Mutants of a minibinder against yeast cytidine deaminase

The target was cytidine deaminase from Saccharomycetales, the enzyme that converts cytidine to uridine. The site was the face of a helix, together with the loop before it and neighbouring strands. An 89-residue minibinder met this surface with its β-sheet.

Target sequence: MPQLDLNNLQPPFSQDHRGLTDVEFETLKTKALEARNLSYSPYSNFKVGCSILLPDNTFIKGANVENASYGACICAERTTITHAVMLGHRSFKALAVSTELESIASPCGICRQVIREFADEKLTLPIFMFNKDGSKFVKMTLDDLLPLSFGPEQLQ

Starting binder sequence: GRIEILIFGIETDQTLRYYDEDVDIDGMSEEEKIQLIIDIARELIEENLDPDYDYEVNAFLEDDDGNYLFVTIKLYANGDIEIPALSQN

Computed backbone of the complex, before any changes:
């Protein structure tokens, strides 16, 4: 499998947090790392945390919820997004994930489509992918992760 | 130097943002920086929020030499203080 090499990244990968202030970025990171503690992952023992920064400067946390039937597992991104939606939010300023890997892992394809539903019109929503201790990260936009994607505007 | 603070009510939906891009923090110790954040946050809570609630404070400070500190502080109405997260270069 291809390995993400943080020392030889090419567009669209990024290691900057432009578009967020430093406190916004550090808080988003800290919340994603903390959110792993919310995980229910007794089968894999693999915790994933997610945090969302909302336009009103609030943060929502969530984590993966496993099921004995793997098709019923819910990823961290989906638990966090559904939580934000239940609180009445429909747009996001940024999203972060953190796993227990020392390397970077990205959202799965289902989670990318779920994020797409709530992304801005230009698909510039920044998505930060942190390793276990937050010492390494990659930033991409949703459009980078899901080019030419199907979204709500195509049902108008 | 510069400072940016986000304050969140733990029991409430209240939020407050503070920033100052012209702060003299050069030469401050870690402890002095943390105390400065606490002092600013307490003043902001007293003047703009309800001091009878608990708050989470997320703060970033950077001096003119590029040294930074990020801290998460929980300020409880009873006076207790917790610091669940701290990082610096």
């Amino acid at each position: 499998m291809p390995q993400l090499d943080l020392n030889n990244l090419q567009p669209p990968f990024s290691q900057d947090h432009r578009g967020l202030t430093d406190v916004e970025f550090e808080t988003l990171k800290t919340k994603a790392l903390e959110a792993r503690n919310l995980s229910y992952s007794p089968y894999s023992n693999f915790k994933v945390g997610c945090s969302i920064l909302l336009p009103d400067n609030t943060f929502i946390k969530g984590a993966n919820v496993e099921n004995a039937s793997y098709g019923a597992c819910i990823c961290a991104e989906r638990t966090t997004i559904t939580h934000a939606v239940m609180l009445g939010h429909r747009s996001f300023k940024a999203l972060a994930v953190s796993t227990e890997l020392e390397s970077i892992a990205s959202p799965c394809g289902i989670c990318r489509q779920v994020i797409r539903e709530f992304a801005d019109e230009k698909l510039t929503l920044p998505i930060f992918m942190f390793n276990k201790d937050g010492s390494k990260f990659v930033k991409m936009t949703l459009d980078d992760l899901l080019p030419l994607s199907f979204g709500p505007e195509q049902l108008q | 130097g510069r400072i940016e603070i986000l304050i969140f009510g733990i029991e409430t939906d209240q939020t407050l943002r503070y920033y100052d891009e012209d702060v003299d923090i050069d030469g401050m110790s870690e402890e002095e920086k943390i105390q400065l954040i606490i002092d600013i946050a307490r003043e902001l809570i007293e003047e703009n929020l309800d001091p009878d609630y608990d708050y989470e404070v997320n703060a970033f400070l950077e001096d003119d030499d590029g040294n930074y500190l990020f801290v998460t502080i929980k300020l409880y109405a009873n006076g207790d203080i917790e610091i669940p997260a701290l990082s610096q270069n």

The target helix presented V23, T27 and T30 among the charged residues D22, E24, E26, K31 and E34, with N57, T58 and F59 on a strand alongside. All structures and binding effects described here were computed, and none was measured. Each mutant was made from the working design, the best binder sequence up to that point, and compared with it.

1. S29D+A85Y changed a loop serine with no stable target contact and a strand 6 alanine that only grazed target T30. Against the starting design, this mutant likely won on predicted binding, and it became the working design. Binder Y85 packed against target T30, while D29 stayed out of the interface and binder F8 lost touch with target N57. The longer reach of tyrosine probably explained the gain, although the mutations were not tested separately.

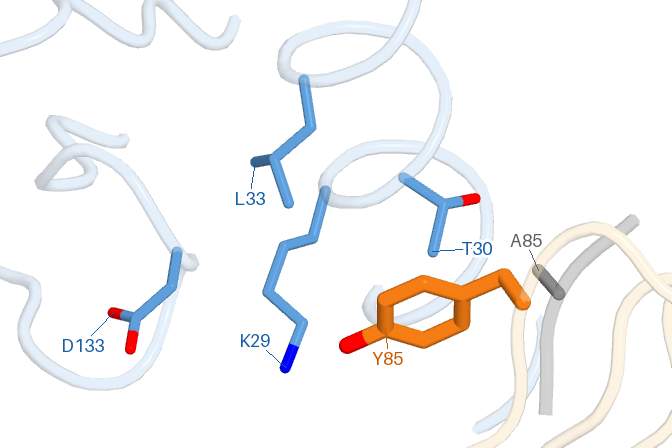
A85Y beside target K29, T30, L33 and D133, with the old side chain in gray, the new one in orange and target residues in blue. Throughout, dashed lines are the polar contacts of just the one model drawn; the discussion ignores those that don't recur across predictions.

2. R2K+F8E altered strand 1, where the arginine formed a salt bridge with target D22 and the phenylalanine rested on target F59. Grafting the pair onto the working design improved its predicted grip, and both mutations were kept. Binder K2 preserved the bridge, while E8 formed a salt bridge with target K31 and a hydrogen bond to the backbone of target F59. A carboxylate may have suited these polar partners better than a ring did, but its contribution was not isolated.

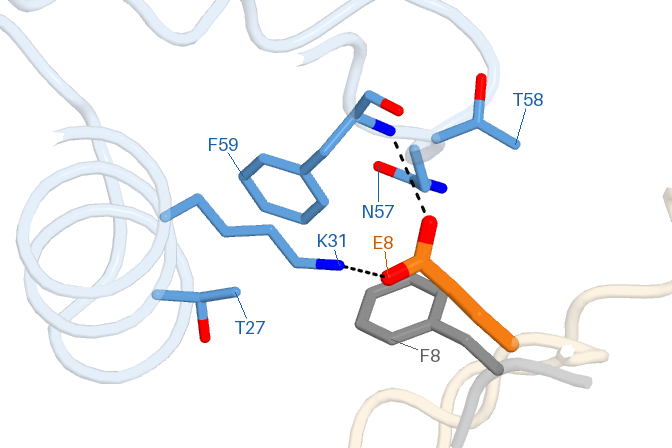
F8E with target T27, K31, N57, T58 and F59.

3. R17M+F70W replaced a strand 2 arginine that paired with target E24 and hydrogen-bonded to N57, and a strand 4 phenylalanine lying across target V23, E26, T27 and T30. Versus the working design, the mutant was predicted to bind far worse and was dropped. No reliable bound arrangement emerged. Methionine lacks arginine's charge and hydrogen-bond donors, and tryptophan may have crowded the helix, so either could have been responsible.

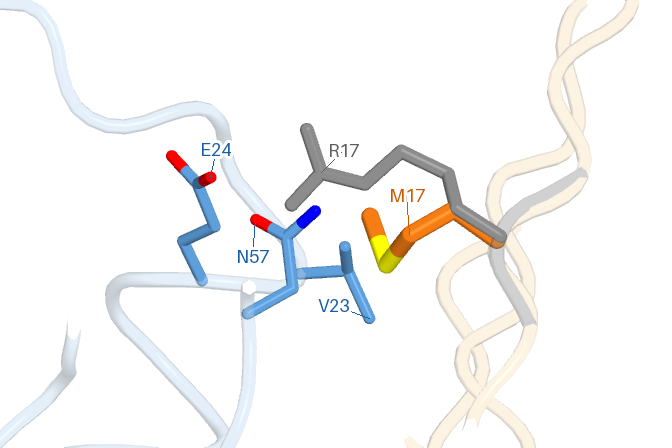
R17M laid onto the earlier design's pose, near target V23, E24 and N57.

4. F60A removed a strand 3 ring that covered target D22, V23 and E26. Against the working design, it likely lost heavily on predicted binding, so F60 stayed. Alanine only brushed target V23. Binder Y68 gained contact with target D22, but binder K2, L6 and F70 lost theirs with target D22, V23 and T27, respectively. The ring appeared both to bury the start of the helix and to keep its neighbours seated.

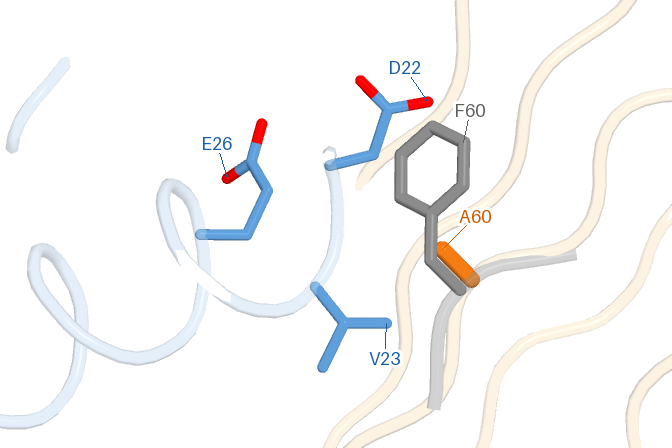
F60A with target D22, V23 and E26.

5. E4G+T15Y changed a strand 1 glutamate that hydrogen-bonded to target T21 and lay against T21 and V23, and a strand 2 threonine touching target T58. Adding these to the working design left its modelled grip about unchanged, and they were not kept. Binder G4 hardly reached target V23, but Y15 contacted target D56 and T58, and binder Y19 took over the glutamate's contacts. These gains may have offset the missing side chain.

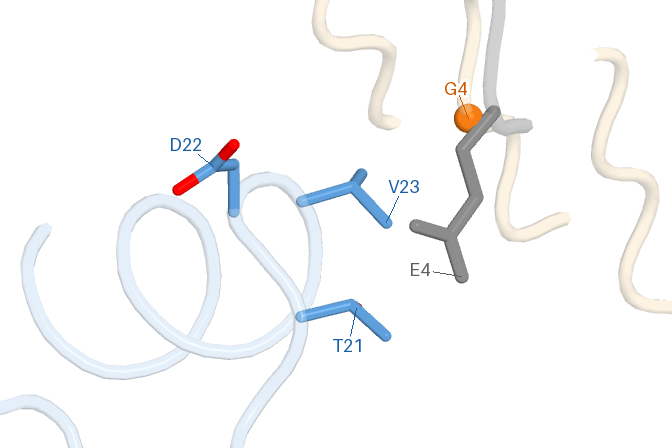
E4G with target T21, D22 and V23.

6. E4L+L6V replaced the same glutamate, by target T21 and V23, and its strand 1 neighbour, a leucine touching target V23 and F59. Versus the working design, the mutant was expected to bind far worse and was set aside. It could not be placed on the target with confidence, so no contacts explained the result. A lost hydrogen bond at binder position 4 and shorter reach at position 6 were both plausible causes.

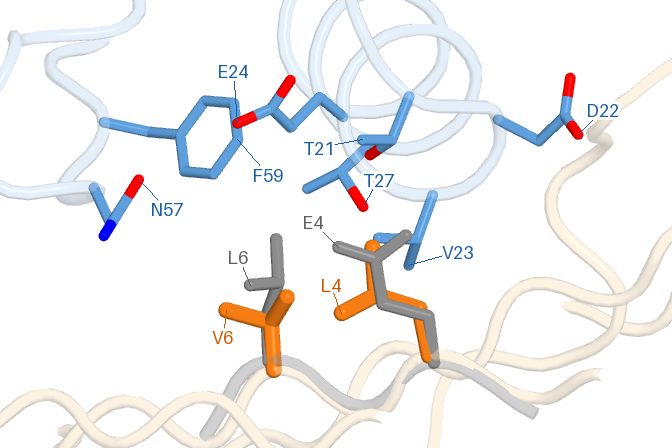
E4L+L6V laid onto the earlier design's pose, with target residues including T21, V23 and F59.

7. E8D+F60E shortened the glutamate that engaged target K31 and the F59 backbone, and replaced the ring over target D22, V23 and E26. Against the working design, the pair likely lost by a wide margin on computed binding and was not kept. The bound arrangement was uncertain. Binder E60 would have put negative charge between acidic target residues, and D8 may have fallen short of its partners.

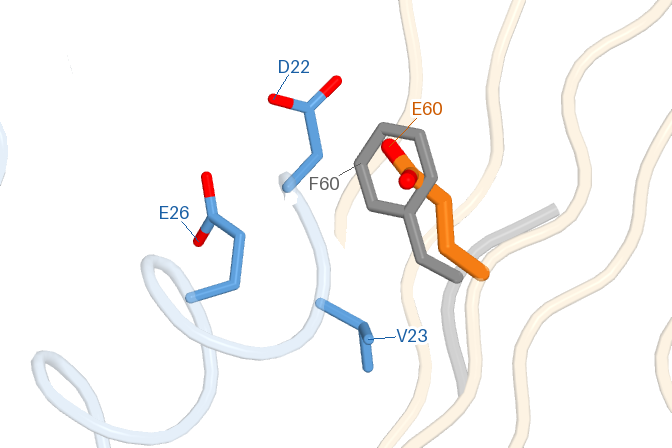
F60E with target D22, V23 and E26.

8. F60I put a branched aliphatic side chain in place of the ring on target D22, V23 and E26. Grafting it onto the working design loosened the predicted grip, and F60 again stayed. Isoleucine still touched target D22 and V23 but missed E26. Binder Y68 gained a hydrogen bond to target E26, while binder K2 lost its salt bridge. The penalty was milder than with alanine, suggesting that hydrophobic bulk did part of the job and a broad ring did more.

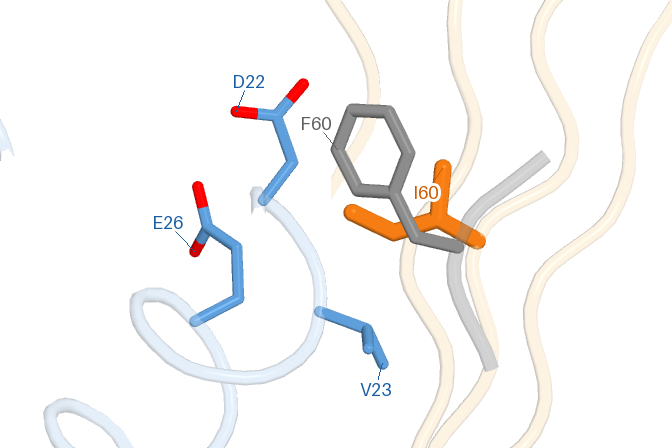
F60I with target D22, V23 and E26.

9. L6T+N58L changed the leucine on target V23 and F59 and a strand 3 asparagine on target T27. Versus the working design, the mutant was predicted to bind far worse and was discarded. Binder L58 still met target T27, but T6 only skimmed target V23, and binder E8 lost its bonds to target K31 and F59. Poorer packing by the small, polar threonine was a reasonable explanation, though N58L may have contributed.

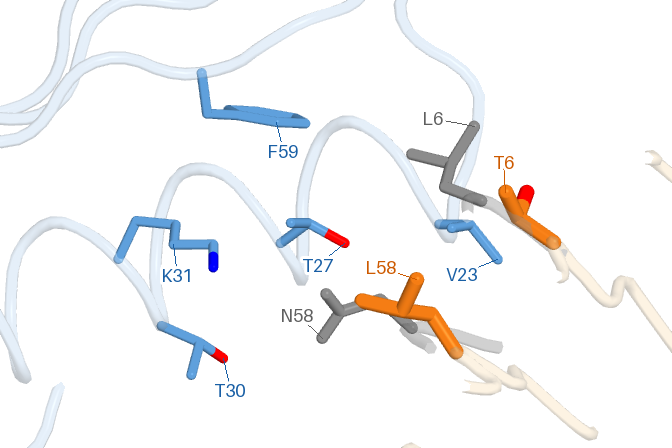
L6T+N58L with target V23, T27, T30, K31 and F59.

10. K2G removed the strand 1 lysine that paired with target D22. Against the working design, it likely tied on predicted binding, and K2 was retained. Glycine made no lasting target contact, and the other contacts held. The salt bridge therefore seemed to add little, as is common when water competes for a charge pair.

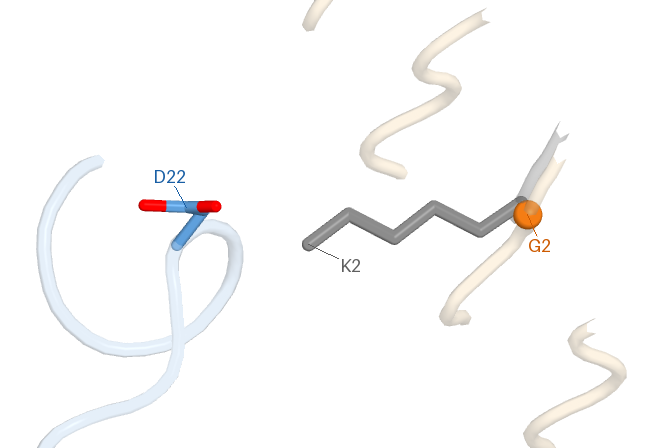
K2G with target D22.

11. E4V+Y85E replaced the glutamate by target T21 and V23 and the tyrosine on target T30. Introducing both into the working design greatly loosened its modelled grip, and neither was kept. No dependable complex was obtained, leaving the cause open. Valine could not have made the glutamate's hydrogen bond, and binder E85 would have traded a flat packing surface for a charge.

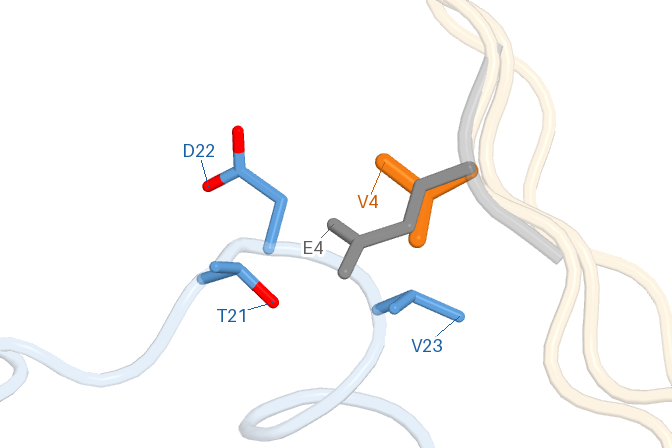
E4V laid onto the earlier design's pose, near target T21, D22 and V23.

12. L6I exchanged the leucine touching target V23 and F59 for its isomer. Versus the working design, the mutant was predicted to bind better, and it took over that role. Binder I6 kept those contacts and also reached target E24. Binder E4 left target T21 to hydrogen-bond with the backbone of target D22 and V23, despite the nearby charge of D22, while binder E8 lost its hydrogen bond to target F59. Isoleucine probably fitted more closely while preserving bulk that the similarly branched valine and threonine lacked.

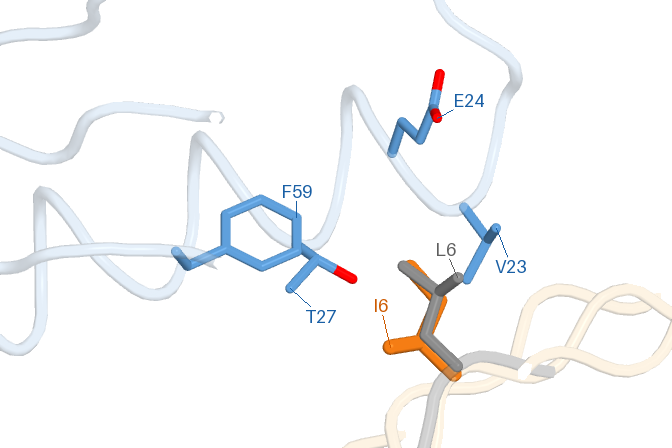
L6I with target V23, E24, T27 and F59.

13. E56F+T72N changed a strand 3 glutamate, salt-bridged to target K31 but close to the like-charged E34, and a strand 4 threonine that grazed target T30. Against the working design, the pair likely lost badly on computed binding and was dropped. Binder F56 and N72 made only glancing contact with target K31 and E34, respectively, and binder E4 returned to target T21. Losing the salt bridge may have outweighed any relief of repulsion, though this mutant alone could not separate the mutations.

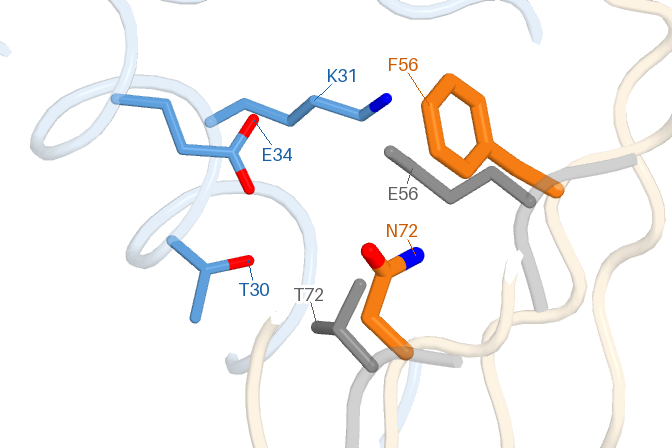
E56F+T72N with target T30, K31 and E34.

14. E56W replaced only the glutamate that paired with target K31. Grafting it onto the working design sharply loosened the predicted grip, so E56 stayed. Tryptophan found no stable target contact, and new packing between binder E8 and target F59 did not compensate. This single mutation strengthened the inference that binder position 56 needed a negative charge more than aromatic surface.

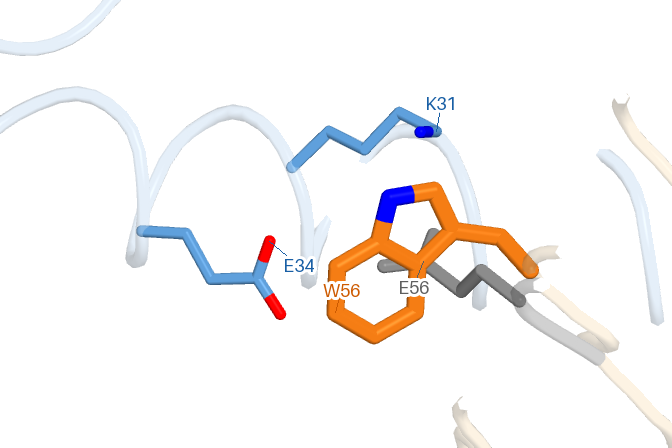
E56W with target K31 and E34.

15. E62D+Y85F shortened a strand 3 glutamate near the like-charged target D22 and removed the hydroxyl from the tyrosine on target T30. Versus the working design, the mutant was expected to bind far worse and was not kept. The binder shifted, and neither new residue held a target contact. Binder I6 lost touch with target E24, and binder F70 with target T27. The contacts did not reveal why such conservative mutations moved the binder, or which mattered more.

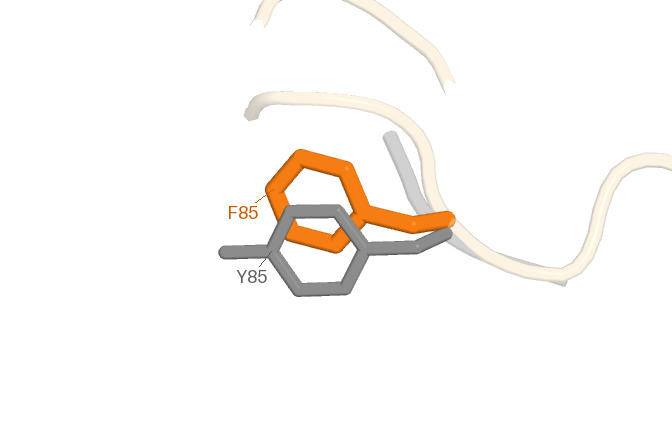
Y85F with the old binder laid onto the new pose and no target residue close enough to be drawn.

The best design of the series was mutant 12, which carried R2K+L6I+F8E+S29D+A85Y. Its predicted binding was far better than that of the starting design, and its interface was modelled with confidence.

Final binder sequence: GKIEIIIEGIETDQTLRYYDEDVDIDGMDEEEKIQLIIDIARELIEENLDPDYDYEVNAFLEDDDGNYLFVTIKLYANGDIEIPYLSQN

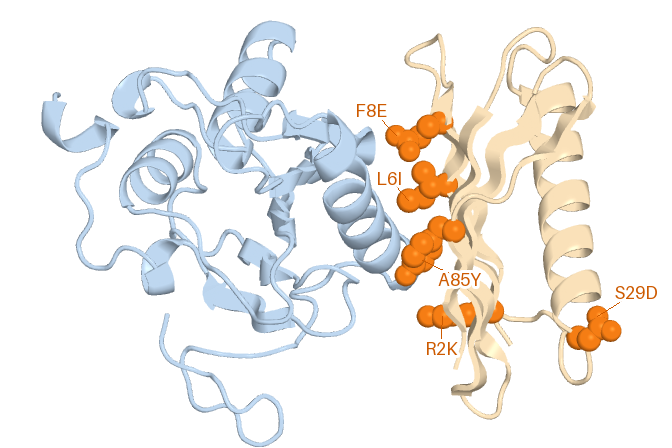
The whole final complex, with the target in pale blue, the binder in pale orange and side chains that differ from the start as orange spheres.

Overall, the predictions favored a sheet with a hydrophobic centre laid over the target helix. Binder position 60 did best with phenylalanine across target D22, V23 and E26, and position 6 with isoleucine against target V23, E24 and F59. Binder N58, F70 and Y85 extended the packing over target T27 and T30, although each was changed only alongside another residue.

Around this centre, the predictions favored complementary polar side chains. The clearest case was binder E56 opposite target K31. Paired mutants gave weaker support for binder E8 by the same lysine and R17 by target E24 and N57. Binder E4 hydrogen-bonded to the start of the helix, though glycine was tolerated there together with T15Y, and the salt bridge from binder position 2 appeared dispensable. The predictions argued against a smaller side chain at binder position 60 or an aromatic one at 56 and, less certainly, against an acid at 60, a shorter side chain at 6, an aliphatic one at 4, or replacing the tyrosine at 85.